Engineer: The target is an AraC effector-binding domain-containing protein from Actinomycetota, possibly a single domain of it: MSTKIISGRLICGVPVEIYSIMFVDQYDPKAIPTAWQKFWSEFPKSDFPKNSEAFGVSTPIAGSNGKLQYIAGVEVNQGYVAPAGFELVTIPAGNYLEVTHSGNISGLAQSYGQAYGVVFPQSGLEMREGPHLELYNLTLDPNSDDFTMGILIPVK

The starting design is an 88-residue minibinder: SEEYLRNLGEIFRLFYDALIEAGAEEYADKLEEVLEEYEESPSKETAKEVYDLMKQFADAVEARSSNERAKSKLRALVRYGFIRVVDN

How does it sit?

Analyst: The structures and the changes in binding discussed here are all predictions, not measurements. The binder's helix 4 lies along the target helix carrying Y116, F120 and P121, with helices 1 and 3 adding contacts. In the binder's tail loop, F82 and I83 meet hydrophobic target residues, while R84 forms a salt bridge with target E134.

Engineer: What does K73Y do in helix 4?

Analyst: It is predicted to be helpful, and this mutant becomes the current lead. Lysine rests against target P121 alone, whereas tyrosine also covers F120 and hydrogen-bonds to the backbone of Y116. A ring with a polar tip plausibly suits this patch, though the binder also shifts, gaining helix 1 contacts around target I21.

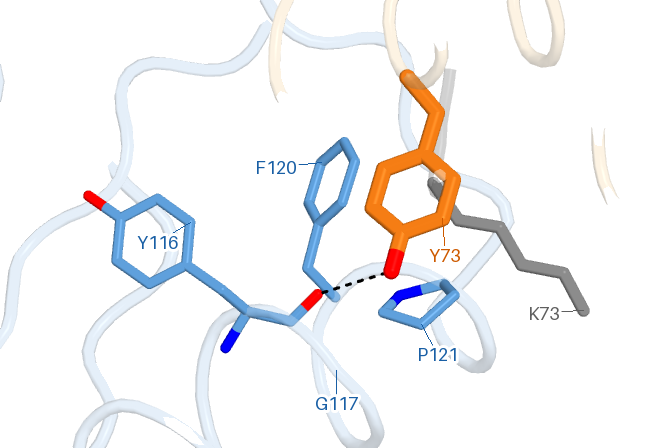
Binder K73Y, with the old side chain gray and the new one orange, beside target Y116, G117, F120 and P121 in blue. In every panel, a dashed line is a polar contact in that particular model; the description keeps to bonds found in a majority of the models.

Engineer: And Y73L/N88Q, in helix 4 and at the tail's tip?

Analyst: That mutant is much less likely to bind, by the model. Leucine keeps target P121 but gives up F120 and the hydrogen bond, and the pose moves. Binder position 88 only grazes the target either way, so I suspect the lost tyrosine, although the swaps are not separated.

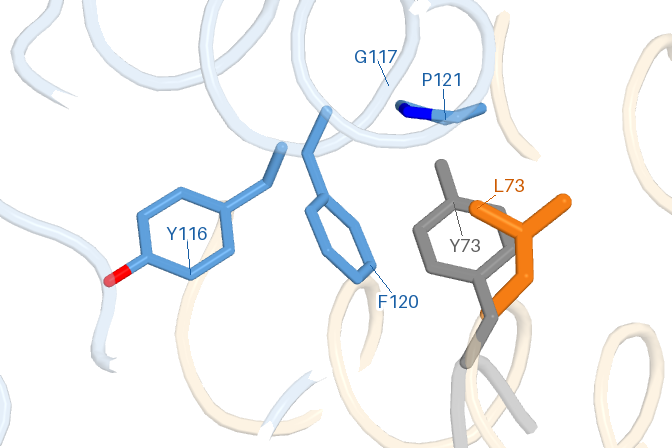
Binder Y73L with target Y116, G117, F120 and P121.

Engineer: What about L8F in helix 1?

Analyst: It is predicted to be very harmful. Both side chains lie against target I21 and M22, but the binder shifts and its Y4 loses target I21, V24 and Y27. The larger ring may displace neighbouring contacts without finding a new partner.

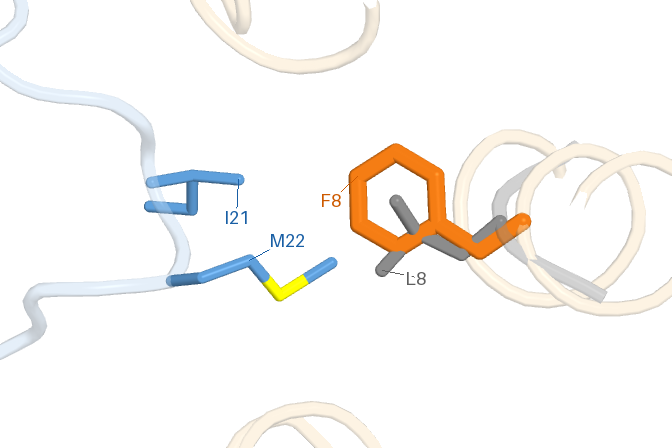
Binder L8F near target I21 and M22, with the old binder laid onto the new pose.

Engineer: How does G81K fare, just after helix 4?

Analyst: By the model, binding becomes far less likely. Glycine skims target S20, M22 and Y116. The lysine mutant cannot be placed reliably, so there are no new contacts to interpret. A long, charged side chain may simply lack room.

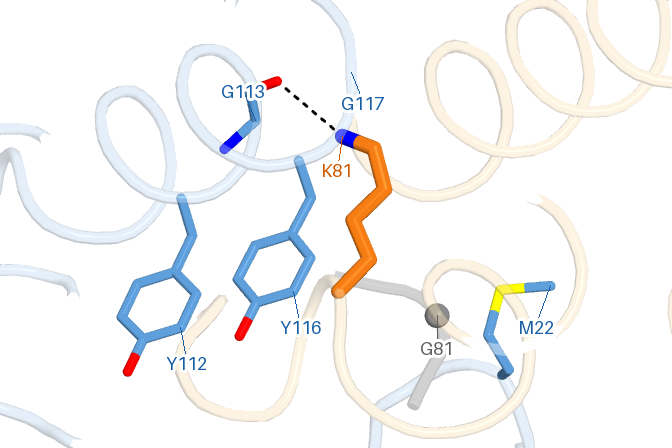
Binder G81K with target M22, Y112, G113, Y116 and G117.

Engineer: And V78F in helix 4?

Analyst: This swap is predicted to be harmful. Valine only brushes target M22 and G66, while phenylalanine presses against M22 and F23 and makes a backbone hydrogen bond to S20. However, the pose shifts, separating binder Y4 from target V24 and binder R69 from target L125. Those losses may outweigh the gains.

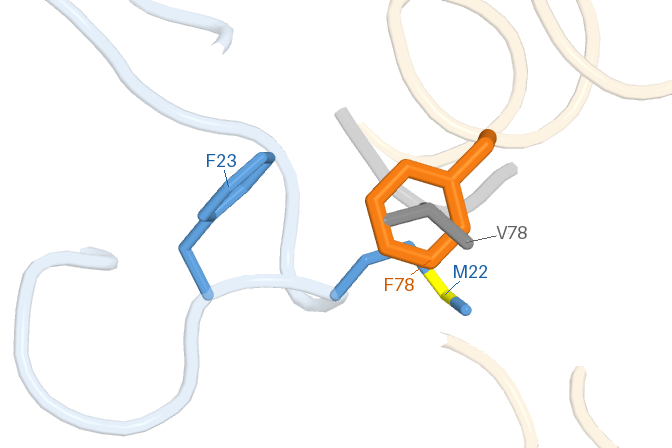
Binder V78F near target M22 and F23, with the old binder laid onto the new pose.

Engineer: What happens with D87E in the tail?

Analyst: It is predicted to be harmless but no improvement, so it is not kept. Glutamate settles against target P29, which aspartate scarcely reaches, and binder V85 gains a backbone hydrogen bond to target Y27. Either acid seems acceptable here.

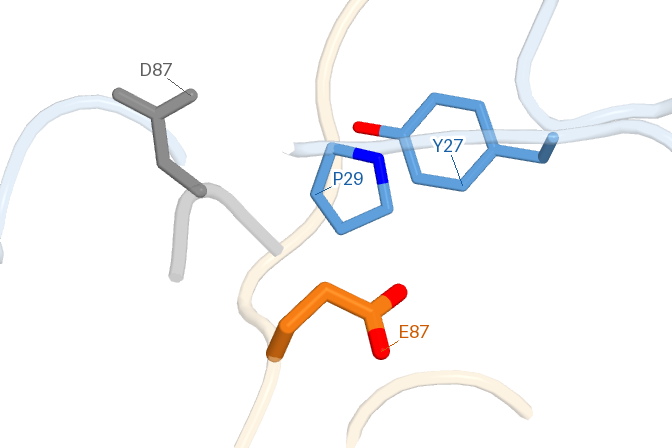
Binder D87E near target Y27 and P29, with the old binder laid onto the new pose.

Engineer: And F82R, earlier in that loop?

Analyst: The model makes this mutant less likely to bind. Phenylalanine covers target G113, Y116 and G117. Arginine lies against I21, Y112 and G113, and binder I83 loses target Y116. This uncharged surface probably suits a flat hydrophobic ring better than a charged group.

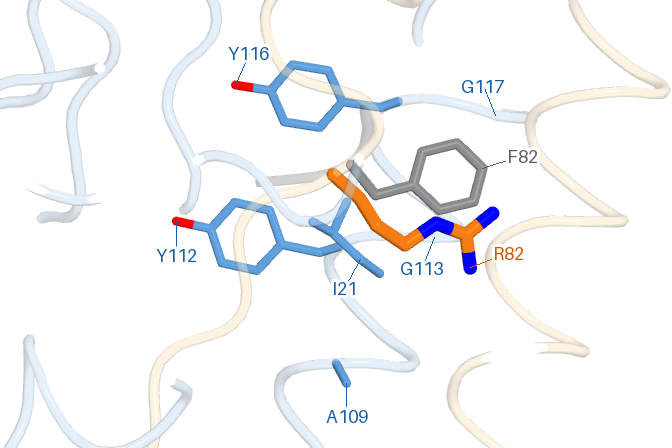
Binder F82R with target I21, Y112, G113, Y116 and G117.

Engineer: What does V86P do in the tail?

Analyst: It is predicted to be helpful, and joins K73Y in the current lead. Neither residue makes much contact with target P29 or A109. Next door, though, binder V85 gains packing and a backbone hydrogen bond with target Y27, and binder R69 bonds to the backbone of target G124, while contacts with target M22 and M127 are lost. Proline restricts the backbone, so it may hold the tail in a useful shape.

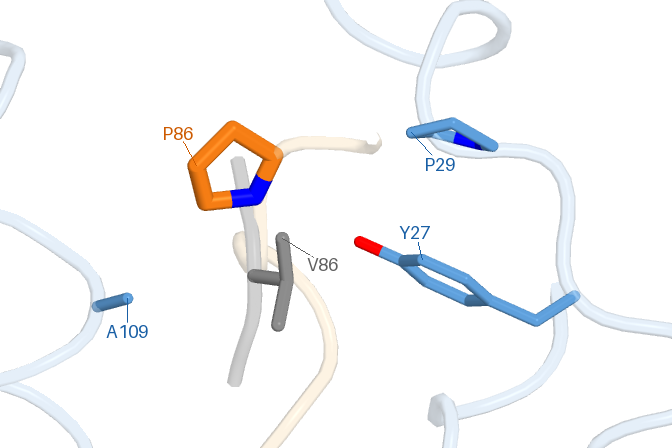
Binder V86P with target Y27, P29 and A109.

Engineer: How about R84H, also in the tail?

Analyst: That is predicted to be harmful. Histidine still fits against target I32, L108 and Y112, but the salt bridge to E134 becomes a hydrogen bond, and the bond to Y136 disappears. The site appears to favor arginine's reach and positive charge.

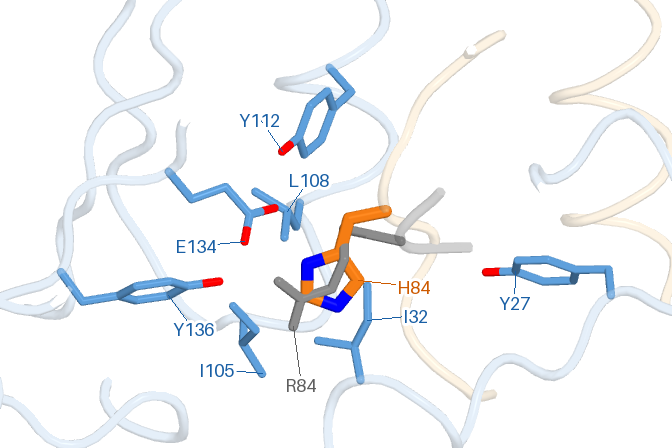
Binder R84H with target I32, L108, Y112, E134 and Y136.

Engineer: And the loop pair G81S/V85F?

Analyst: Together they make binding less likely, by the model. Serine adds packing against target Y116, and phenylalanine keeps valine's contacts with target I21 and Y27 while adding A109. Binder R69 loses its bond to target G124, but the contacts do not clearly explain the result or single out either swap.

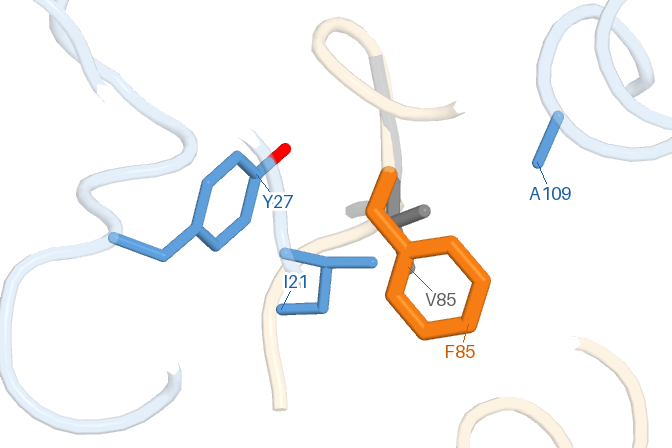
Binder V85F with target I21, Y27 and A109.

Engineer: What about E21Y in helix 1?

Analyst: Predicted binding is essentially unchanged, and the current lead stays. Glutamate has no lasting target contact, and tyrosine merely grazes target P121. The position is probably too peripheral to matter much.

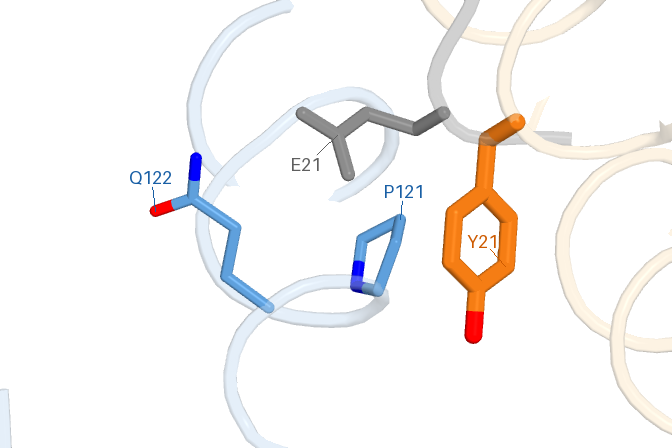
Binder E21Y with target P121 and Q122.

Engineer: How does Y51D/R79D fare, in helices 3 and 4?

Analyst: The pair is predicted to be very harmful. Binder position 51 trades target I21 for M22 and V24, and binder K48 loses target V24. Position 79 stays only loosely near target S20 and L68. Replacing a ring with an acid beside hydrophobic residues is a plausible cost, but the charge reversal at 79 could contribute too.

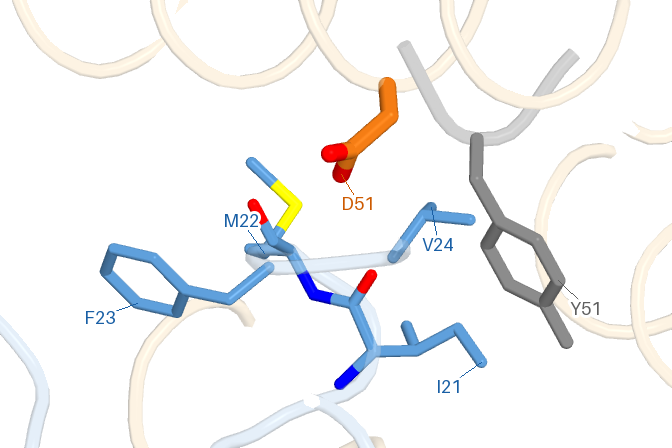
Binder Y51D with target I21, M22, F23 and V24.

Engineer: And L77A in helix 4?

Analyst: It is predicted to be harmless, though it is not carried forward. Alanine keeps target Y116 and lets go of G117, which binder I11 picks up, while binder Y4 gains target A109 and Q110. Helix 1 may compensate for the smaller side chain.

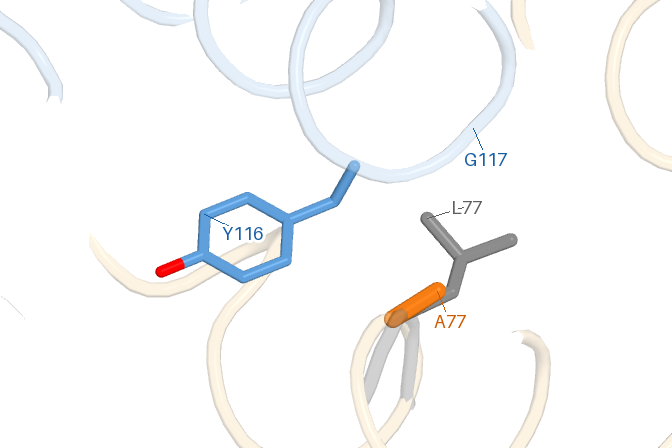
Binder L77A with target Y116 and G117.

Engineer: What does F82L do in the tail?

Analyst: This mutant is far less likely to bind, by the model. In the current lead, binder F82 sits against target I21 and M22, with a hydrogen bond between its backbone and that of I21. Leucine loses these and only skims target Y112, G113 and Y116. Since arginine also fares worse, the ring's shape seems to matter beyond being hydrophobic.

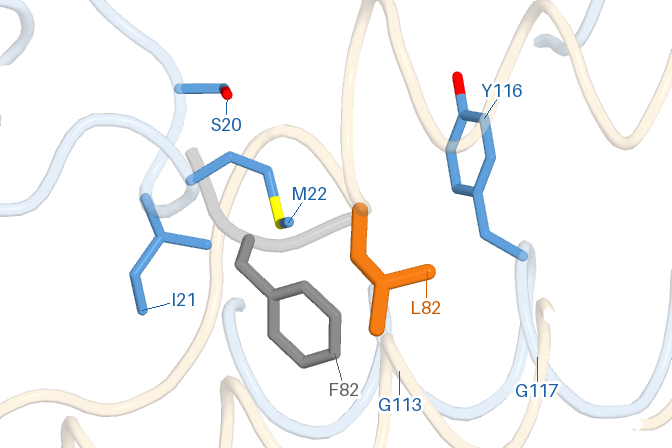
Binder F82L with target S20, I21, M22, G113, Y116 and G117.

Engineer: And M54I/Y80E, in helices 3 and 4?

Analyst: That combination is predicted to be strongly harmful. Isoleucine keeps methionine's contact with target M22. Binder Y80 nestles against target L68, Y116 and H132, whereas glutamate hardly engages anything, and binder V85 also loses its packing with target Y27. The missing ring is the likelier cause, but neither swap appears alone.

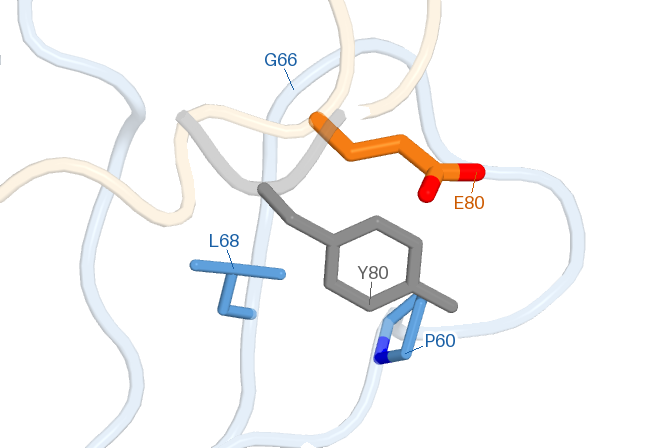
Binder Y80E near target P60, G66 and L68, with the old binder laid onto the new pose.

Engineer: How about G81L at the start of the tail?

Analyst: Binding is much less likely, by the model. Leucine meets target G113, which glycine only brushes, but binder K48 loses target V24 and its salt bridge to D25, and binder R69 loses target G124. Bulk here may pry other parts of the interface apart.

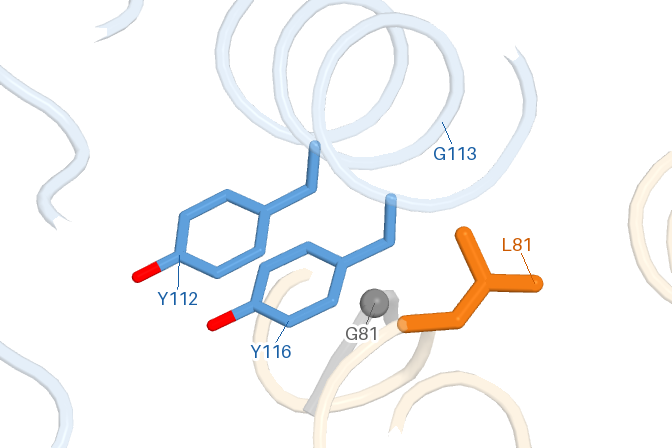
Binder G81L with target Y112, G113 and Y116.

Engineer: And S72E/G81A, in helix 4 and the tail?

Analyst: The pair is predicted to be helpful, and both swaps enter the current lead. Serine 72 has no stable partner, while glutamate lies against target M127 and hydrogen-bonds to its backbone. Alanine turns glycine's slight touch on target Y116 into packing, and helix 1 gains target A109, Q110 and G113. A methyl group may fit where larger groups do not, but the credit cannot be divided.

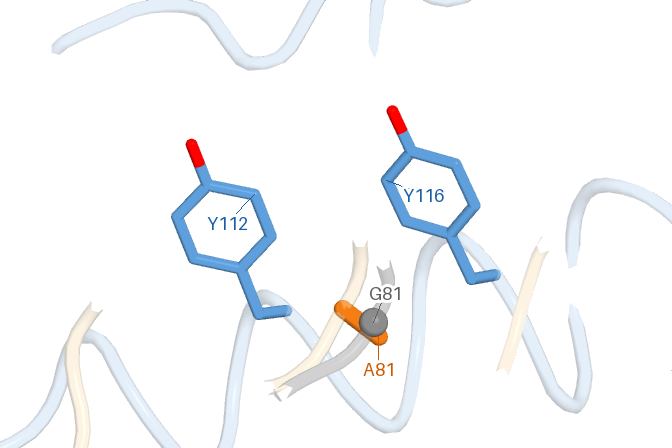
Binder G81A with target Y112 and Y116.

Engineer: What about M54A/R79F, in helices 3 and 4?

Analyst: It is predicted to be very harmful. Alanine nearly loses methionine's contact with target M22. Phenylalanine keeps target G66 and adds F23, but forfeits arginine's hydrogen bond to N65. The helix 1 contacts just gained also vanish. Either swap could be responsible.

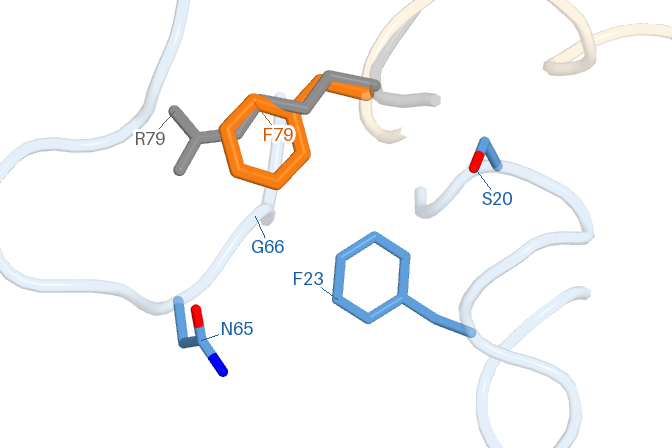
Binder R79F with target S20, F23, N65 and G66.

Engineer: Which design comes out best overall?

Analyst: The one carrying S72E/K73Y/G81A/V86P, which is far more likely to bind than the start, by the model, and has a confidently predicted interface: SEEYLRNLGEIFRLFYDALIEAGAEEYADKLEEVLEEYEESPSKETAKEVYDLMKQFADAVEARSSNERAKEYLRALVRYAFIRVPDN

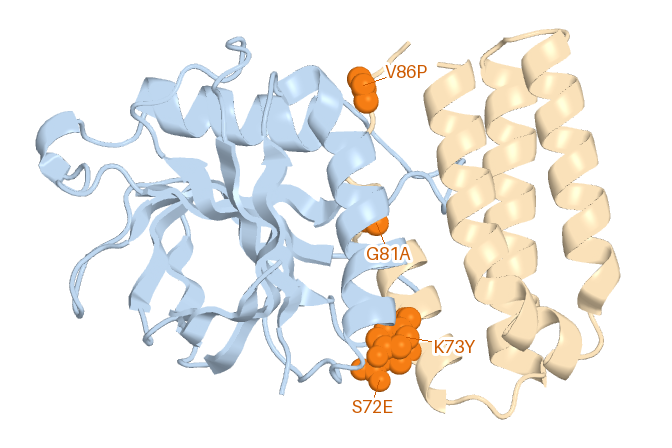
The whole final complex, with the target pale blue, the binder pale orange and the side chains that differ from the start as orange spheres.

Engineer: So what does this target want from a binder?

Analyst: The predictions favor an interface carried by helix 4 and the tail, with aromatic rings on hydrophobic patches. That means binder Y73 on target F120 and P121, binder F82 on target I21 and M22, and probably binder Y80 among target L68, Y116 and H132. They also favor arginine at binder 84, reaching target E134 and Y136, and proline at 86, perhaps to shape the tail.

On the weaker evidence of paired swaps, they favor binder E72 with a small alanine at 81, and keeping binder Y51, M54 and R79. They disfavor long side chains at binder 81, phenylalanine at 8 or 78, and trading the interface rings for charged or aliphatic residues. Added bulk is best avoided wherever it unseats contacts elsewhere.